# Side-chain replacements in a minibinder against a polyketide cyclase/dehydrase

The target was a polyketide cyclase/dehydrase from Streptosporangiales, possibly a single domain of the full protein. Its binding site combined a helical surface rich in aromatic residues with neighbouring loops.

Target sequence: MGKTLMYEAAGVIAAPVERVERLVLTIRPGPVGKDNAWLLSPTGGTVEGGPGRFTLRAAGHVMTVEVTGRTFAAQGGWWYRGEYAVEPHPEGALLTHRVFNVASRGRWAVPAANRFFVGFGAKTRDGFAEGLQRIGRELGCPVRLL

Starting minibinder, 86 residues: NNLSEEEKEEASKEIEKLLDESEKMIEEILKKSPETRDMMLFFRALAQYLRYQSEQALLGKSGYSIKHILAGAKFVLDVVKDVKKN

Predicted structure:
Amino acid sequence: MGKTLMYEAAGVIAAPVERVERLVLTIRPGPVGKDNAWLLSPTGGTVEGGPGRFTLRAAGHVMTVEVTGRTFAAQGGWWYRGEYAVEPHPEGALLTHRVFNVASRGRWAVPAANRFFVGFGAKTRDGFAEGLQRIGRELGCPVRLL
Amino acid sequence: NNLSEEEKEEASKEIEKLLDESEKMIEEILKKSPETRDMMLFFRALAQYLRYQSEQALLGKSGYSIKHILAGAKFVLDVVKDVKKN
Repeated sequence: MGKTLMYEAAGVIAAPVERVERLVLTIRPGPVGKDNAWLLSPTGGTVEGGPGRFTLRAAGHVMTVEVTGRTFAAQGGWWYRGEYAVEPHPEGALLTHRVFNVASRGRWAVPAANRFFVGFGAKTRDGFAEGLQRIGRELGCPVRLL
Repeated sequence: NNLSEEEKEEASKEIEKLLDESEKMIEEILKKSPETRDMMLFFRALAQYLRYQSEQALLGKSGYSIKHILAGAKFVLDVVKDVKKN
């Protein structure tokens, strides 16, 4: 069963791409925090497994986390797969967030549920914008939503 | 979308009926198909959200019309029925 792109957003981070890669792509067994799976810091939790494919356990939730190349991916147990990809950019780094529908069952229901459960699409873009601001604060640099 | 208070209460009761039916089916599905756990928990949460929004709509506090919430309750039941059929 393939991935269907649901949402995409991108931003520019005015910092050396290597700094952004270390922040976004670093993951290892242990507690989530500033030096481990930082993108997931608001969720918290504990990382298990690896290398390359990890399990995050937080407050009754279980997600699969994968780091491949310059992409950090987190996938739930039904439909959600979120990816963050880091690339060089003339102003520093380009961060792209993509959300995919990966459901094998009830796949048709995912777009329709967005109409009745506040924030699927809108929260994804708003959440990414807030995430960019968090990165800017953490790295001490300007960010720009595209 | 300008429903009387009586019409809003009738719609709210229909919403509760549909969501109760959905919950019974969710329980049955979880017993037979544990691989659907995350999906069924998602729709259980959506159902509870719609129940809450229905209560808020009766108080004039919801961002959704009661008719929109009713359509949501019907949608939840449709999905749950589809999953039960495989």

On the target, the helical part of the site comprised Trp108, Ala109, Ala112, Ala113, Arg115, Phe116 and Phe117, while loops supplied Gly77, Trp78, Trp79, Arg105 and Gly106. The binder faced them with helices 2 and 3.

All structures and binding outcomes described here were computational estimates, and none was measured. Each variant was made from the best design so far, called the parent, and every replacement was in the binder.

## Phe42 to Tyr, Phe43 to Tyr and Leu46 to Ser

Predicted affinity was much lower with these helix 2 replacements. In the parent, both phenylalanines lay against target Trp78, Phe42 also touched target Ala113, and Leu46 met target Phe117. Putting hydroxyl groups into this nonpolar patch may have carried a desolvation cost, but the variant could not be placed reliably on the target, so its contacts were unknown.

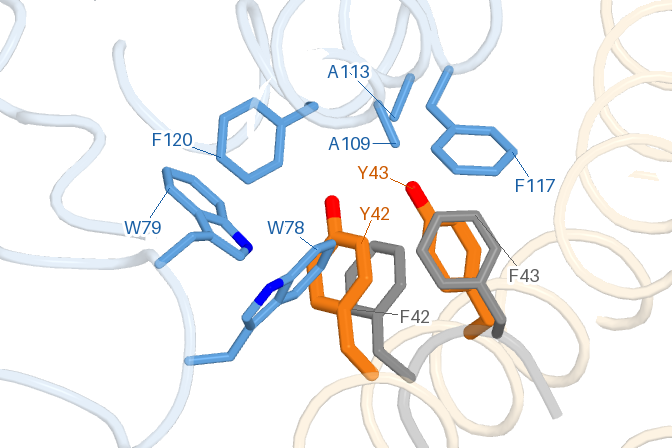
Phe42 to Tyr and Phe43 to Tyr, with old side chains in gray, new ones in orange and target residues, including Trp78, Ala113 and Phe117, in blue. Each close-up shows one of several predicted models, with close polar atoms joined by dashes; a bond that most other predictions lack is treated as absent in the text.

## Asp38 to Asn and Phe75 to Glu

This pair was predicted to be severely damaging, and gave no dependable binding geometry. Asp38 on helix 2 had hydrogen-bonded to the backbone of target Gly77. Phe75 on helix 3 had covered target Ala109, Ala112 and Ala113, between Trp108 and Phe116. Alanines leave room for a ring but offer a carboxylate no partner, so glutamate was a plausible liability.

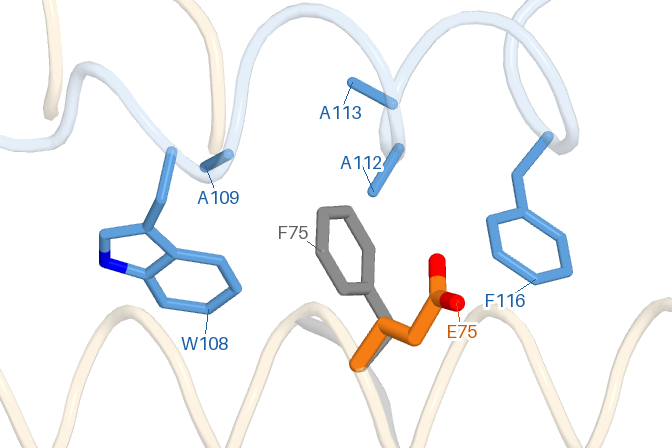
Phe75 to Glu, overlaid on the parent's pose beside target Trp108, Ala109, Ala112, Ala113 and Phe116.

## Asp38 to His, Tyr49 to Trp and Gly72 to Leu

These replacements were expected to reduce affinity greatly. Besides the Asp38 hydrogen bond, they put at risk the contact of Tyr49, on helix 2, with target Phe117. Gly72 on helix 3 had only grazed target Phe116, and leucine may have crowded that spot, although the modelled complex was too uncertain to tell.

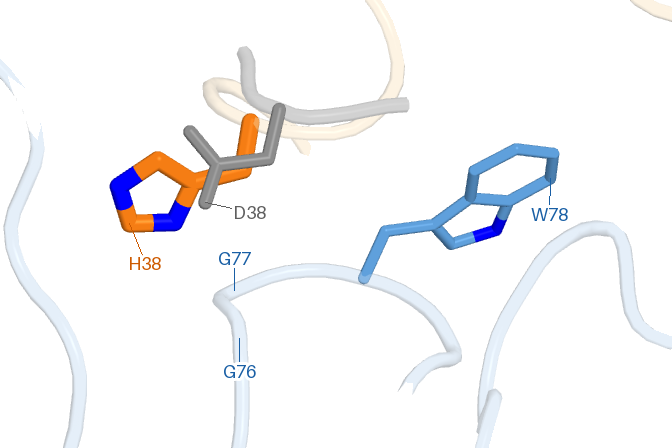
Asp38 to His beside target Gly76, Gly77 and Trp78.

## Glu35 to Trp, Ala45 to Leu and Gly72 to Phe

Predicted affinity fell far below the parent's. On helix 2, Glu35 had formed a salt bridge with target Arg105, whereas Ala45 had no persistent target contact. No reliable arrangement emerged for the variant, leaving the lost charge and the added bulk as possible causes.

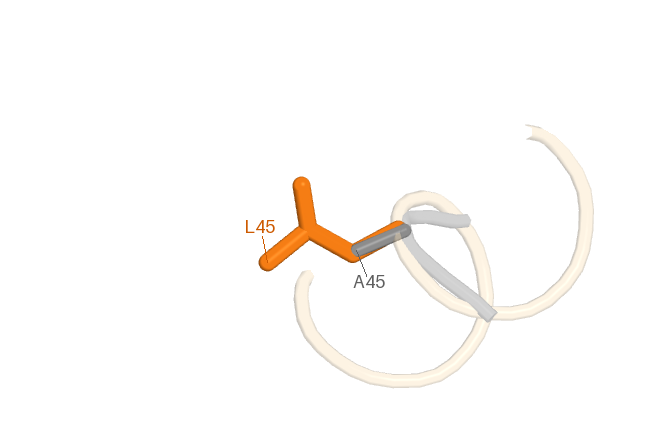
Ala45 to Leu on the parent's pose, with no target residue near enough to draw.

## Asp38 to Asn and Leu46 to Gly

This variant had lower predicted affinity, and its placement was uncertain. Asparagine resembles aspartate in shape but is neutral and a weaker hydrogen-bond acceptor, which may have mattered at the backbone of target Gly77. Glycine removed the side chain that had met target Phe117. This comparison alone could not separate the two effects.

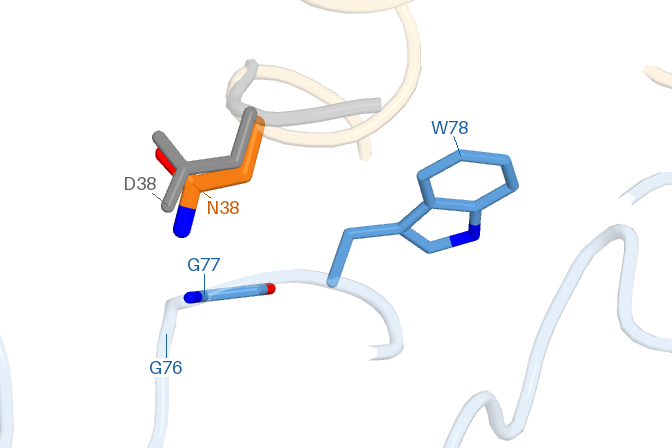
Asp38 to Asn, overlaid on the parent's pose near target Gly76, Gly77 and Trp78.

## Asp38 to Leu, Ala45 to Trp and His68 to Met

A large loss of affinity was predicted. His68 on helix 3 had rested on target Phe116 and hydrogen-bonded to the backbone of target Arg115. Leucine and methionine were poor substitutes for two hydrogen-bonding side chains, and tryptophan added bulk outside the contact surface. Without a trustworthy complex, none could be singled out.

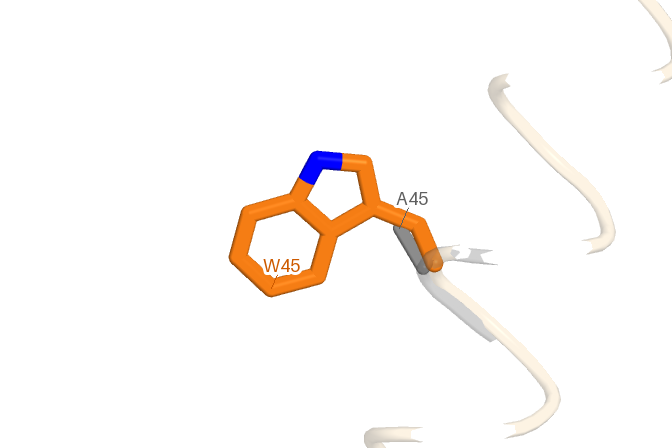
Ala45 to Trp on the parent's pose, with no target residue within drawing range.

## Ser33 to Trp, Met39 to His and Ala45 to Val

The combination was predicted to be highly damaging and left the binding mode unresolved. Neither Ser33, in a binder loop, nor Ala45 had engaged the target steadily, but Met39 had nestled against target Trp78, Arg105 and Gly106. A rigid, polar imidazole may have fitted that space less well than flexible methionine.

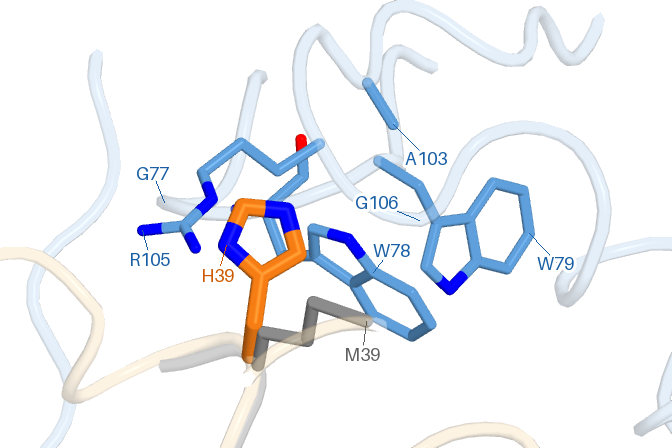
Met39 to His on the parent's pose, among target residues including Trp78, Arg105 and Gly106.

## Asp38 to Ser, Tyr49 to Leu and Leu50 to Tyr

Here too, predicted affinity was far lower. Serine may have been too short to reach target Gly77. The other replacements moved an aromatic ring along helix 2, from a position touching target Phe117 to one with no regular contact. The new contacts could not be established.

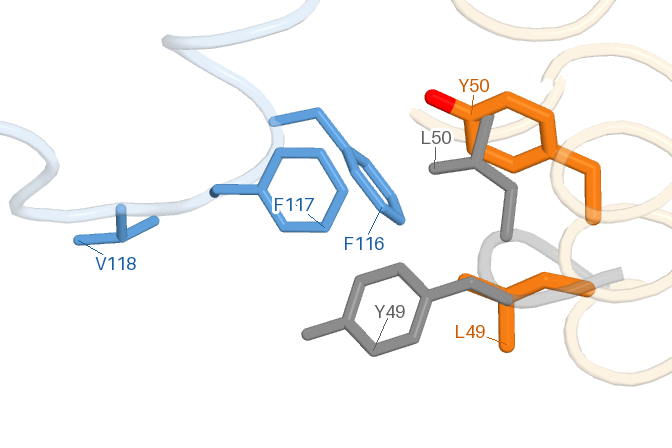
Tyr49 to Leu and Leu50 to Tyr with target Phe116, Phe117 and Val118.

## Thr36 to Trp and Val79 to Tyr

These two enlargements were expected to reduce affinity sharply. Thr36 on helix 2 had leaned on target Arg105, and Val79 on helix 3 on target Trp108 and Ala109. Large rings might have overfilled spaces that suited compact side chains, though no credible bound structure was available to check this.

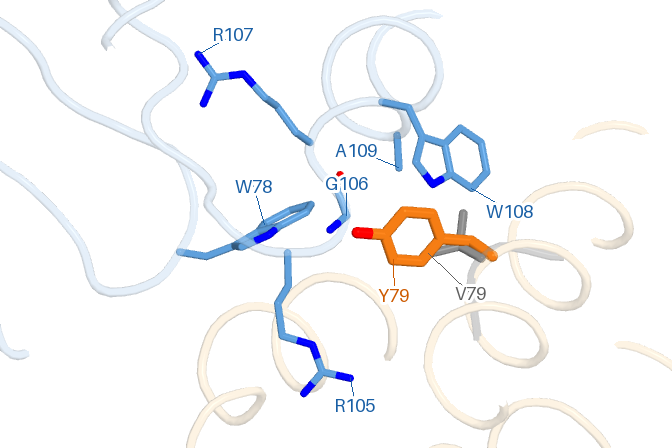
Val79 to Tyr on the parent's pose, near target residues including Trp108 and Ala109.

## Asp38 to Tyr, Phe43 to Val and His68 to Gln

Predicted affinity dropped steeply, and the binder had no well-defined position on the target. The original residues had touched target Gly77, Trp78 and Phe116, respectively. Valine offers much less surface than phenylalanine, so weaker packing may have compounded changes to the hydrogen bonds made by Asp38 and His68.

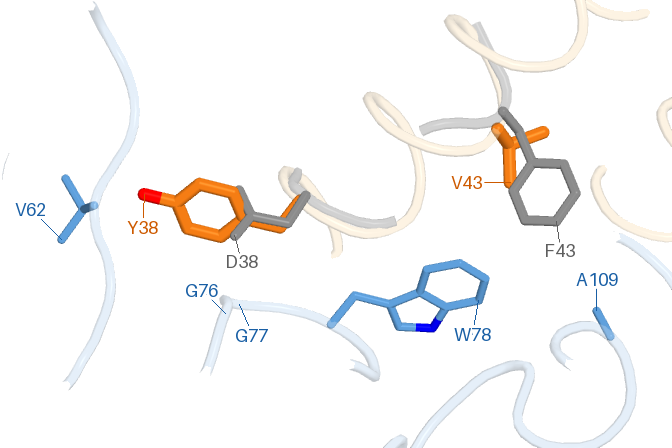
Asp38 to Tyr and Phe43 to Val on the parent's pose, near target Gly77, Trp78 and Ala109.

## Asp38 to Met, Tyr49 to Met and Asn86 to Ile

This set was predicted to be very damaging. The binder's terminal Asn86 had only brushed target Arg105, so losing the carboxylate near target Gly77 or the ring on target Phe117 seemed a likelier cause. The variant's interface was too uncertain to confirm either.

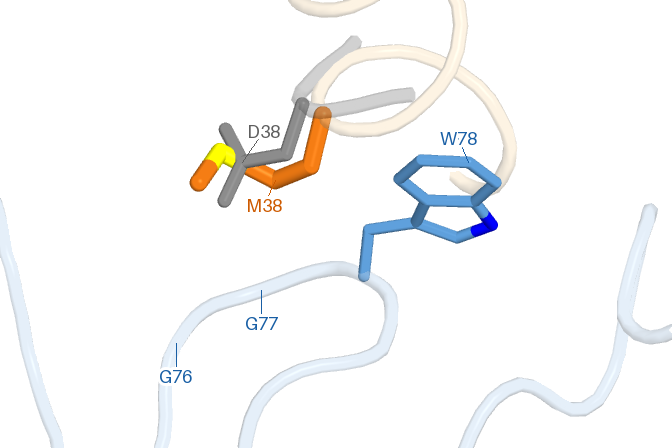
Asp38 to Met, overlaid on the parent's pose beside target Gly76, Gly77 and Trp78.

## His68 to Trp and Lys84 to Glu

These helix 3 replacements were predicted to be tolerated, with about the same affinity, and were not carried forward. Trp68 still lay against target Phe116 but lacked the hydrogen bond to target Arg115, suggesting that this bond was dispensable. Position 84 had no lasting target contact with either charge.

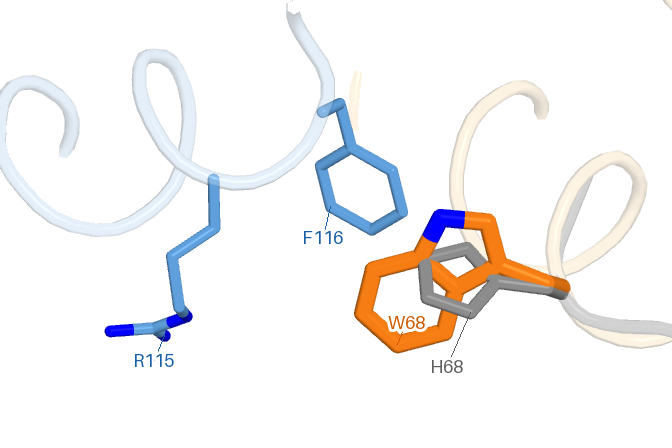
His68 to Trp with target Arg115 and Phe116.

## Ser33 to Asp and Leu46 to His

Predicted affinity was essentially unchanged, so the starting design remained the parent. Asp33 gained a salt bridge to target Arg105 as Glu35 lost its own. His46 kept the contact with target Phe117, which binder Leu50 and Phe75 now also reached, while Tyr49 left it. Binder Tyr64 parted from target Val118. The gains and losses apparently balanced.

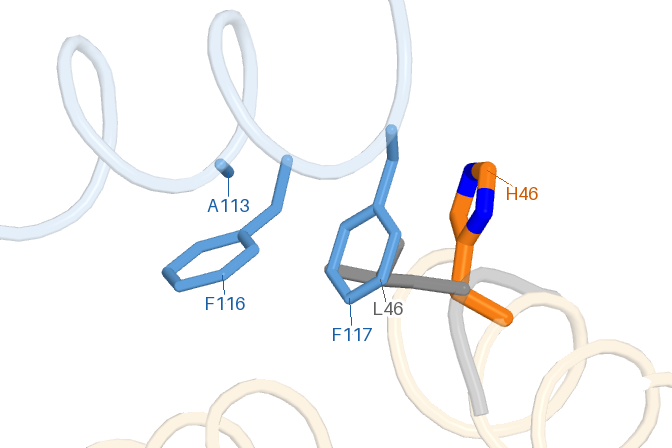
Leu46 to His beside target Ala113, Phe116 and Phe117.

## Glu35 to Leu, Phe75 to Tyr and Val83 to Ile

Much lower affinity was predicted, with no convincing bound arrangement. Leucine could not retain the salt bridge to target Arg105, and tyrosine may have brought an unpartnered hydroxyl onto the target's alanine patch. Val83 on helix 3 had bonded to Arg105 through its backbone, which isoleucine could in principle also do.

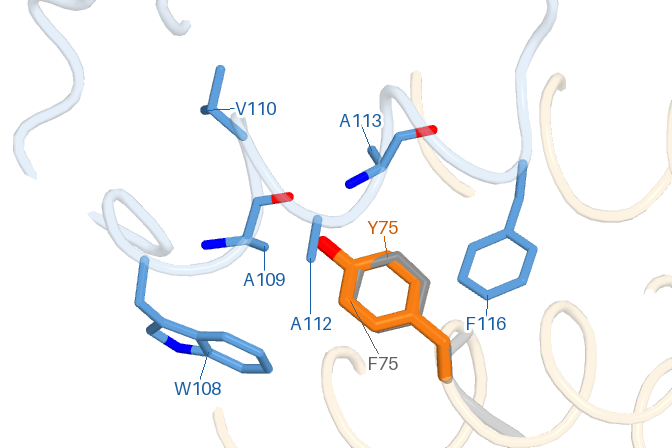
Phe75 to Tyr on the parent's pose, near target Trp108, Ala109, Ala112, Ala113 and Phe116.

## Thr36 to Asp and Leu46 to Gly

This pair was expected to enhance affinity, and the variant became the parent. Asp36 kept threonine's packing against target Arg105 and added a salt bridge, while Glu35 lost its bridge. Gly46 scarcely reached target Phe117, but binder Phe43 and Leu50 now met that ring, perhaps because room had opened. The contact of binder Tyr64 with target Val118 disappeared, as did the His68 hydrogen bond.

Leu46 to Gly had earlier accompanied a predicted loss when paired with Asp38 to Asn. The opposite outcomes pointed to the partner replacements, without showing whether glycine itself helped.

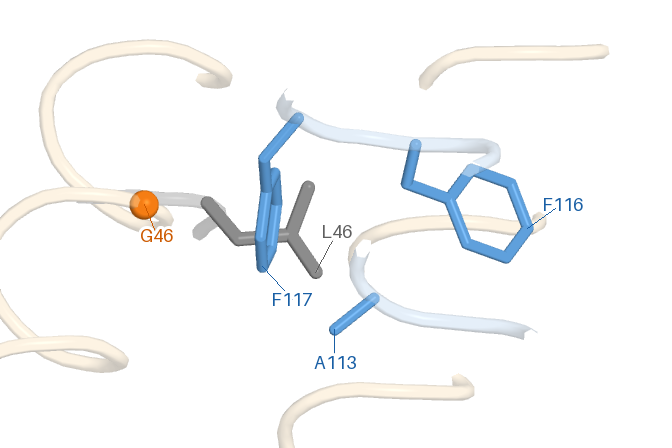
Leu46 to Gly with target Ala113, Phe116 and Phe117.

## Met39 to Trp and Gly72 to Leu

Relative to the new parent, predicted affinity was far lower. Met39 had fitted against target Trp78 and Gly106, and Gly72 lay at the edge of target Phe116. Extra bulk on both helices may have kept the binder from seating, although no reliable complex showed a specific clash.

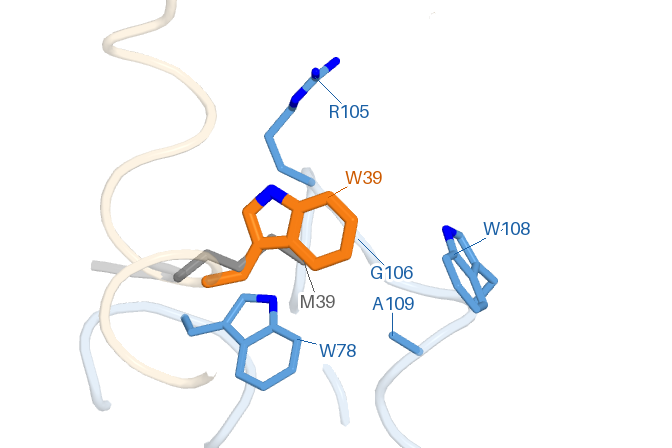
Met39 to Trp among target Trp78, Arg105, Gly106, Trp108 and Ala109.

## Asp36 to Ser, Gly63 to Lys and Asp82 to Trp

Together these were predicted to be advantageous, and all were carried forward. Ser36 exchanged the salt bridge and packing with target Arg105 for a hydrogen bond. Position 63, in a binder loop, had no steady target contact before or after.

On helix 3, Asp82 had touched and hydrogen-bonded to target Trp108, whereas Trp82 spread across target Arg105, Gly106 and Trp108. The broad indole plausibly outweighed the losses, which included binder Phe75 on target Trp108 and binder Val79 on target Ala109, but its contribution was not isolated.

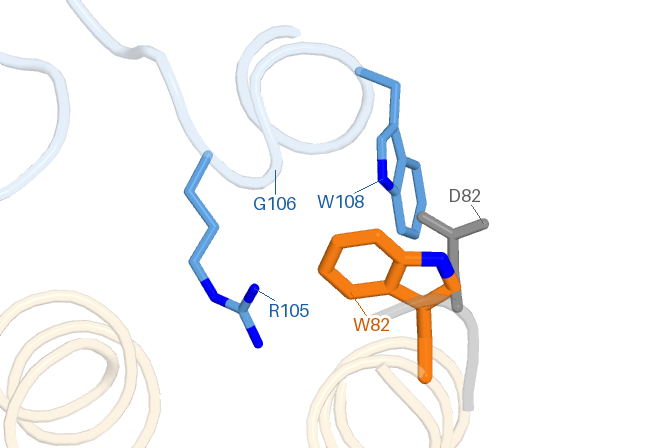
Asp82 to Trp with target Arg105, Gly106 and Trp108.

## Ser36 to Asp, Phe42 to Gln and Asp78 to Leu

Predicted affinity was higher, and the replacements were kept. Asp36 restored the salt bridge and packing with target Arg105. In the parent, Phe42 had touched target Trp78, Trp79 and Phe117; Gln42 stayed against Trp78 and hydrogen-bonded to Trp79. Glutamine may have suited this spot because it combines a nonpolar stem with a polar tip.

Binder position 78, on helix 3, made no consistent target contact in either form. Elsewhere, Val79 regained target Ala109, Asn86 formed a backbone hydrogen bond to target Arg105, and Met39 lost target Gly106. No single replacement could be credited with the gain.

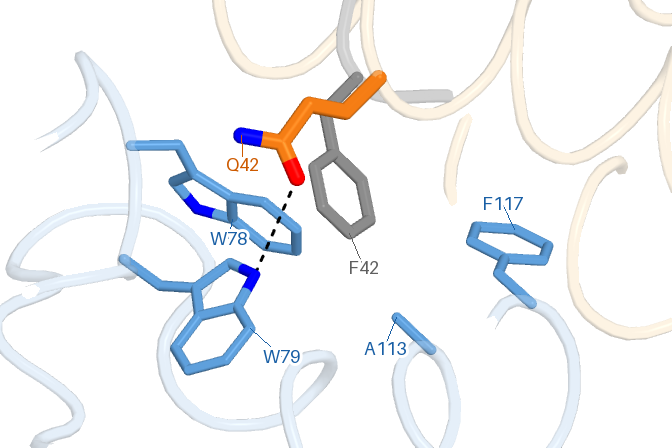
Phe42 to Gln beside target Trp78, Trp79, Ala113 and Phe117.

## The resulting design

This last variant was the best overall, with a confidently modelled interface and far higher predicted affinity than the start. Its net replacements were Thr36 to Asp, Phe42 to Gln, Leu46 to Gly, Gly63 to Lys, Asp78 to Leu and Asp82 to Trp.

Final sequence: NNLSEEEKEEASKEIEKLLDESEKMIEEILKKSPEDRDMMLQFRAGAQYLRYQSEQALLGKSKYSIKHILAGAKFVLLVVKWVKKN

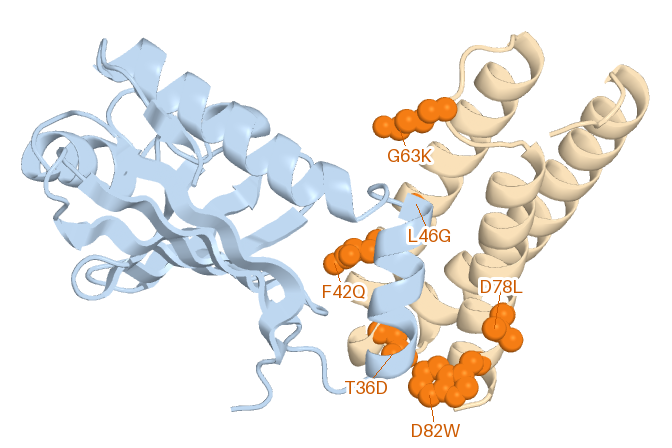
The whole final complex, with the target in pale blue, the binder in pale orange and side chains that differ from the start as orange spheres.

## What the predictions favored

The predictions favored a largely nonpolar binder face over the target's aromatic residues and alanines. Binder Phe75 covered the alanine patch and joined Phe43, Tyr49, Leu50 and Val76 around target Phe117. Binder His68 and Ala71 met target Phe116, while compact Val79 and broad Trp82 met target Trp108. Position 46 did not need a large side chain, nor position 68 its hydrogen bond.

At the target's loops, the favored chemistry was mixed: an acidic residue at binder position 36 for Arg105, aspartate at 38 beside Gly77, flexible methionine at 39 against Trp78, and glutamine at 42 for a hydrogen bond to Trp79.

The predictions disfavored every variant that replaced binder Asp38, Met39, Phe43 or Tyr49, put a polar group on position 75, or enlarged Ala45 or Gly72. Because these replacements always came with others, the case for avoiding them rested on recurring patterns rather than isolated effects.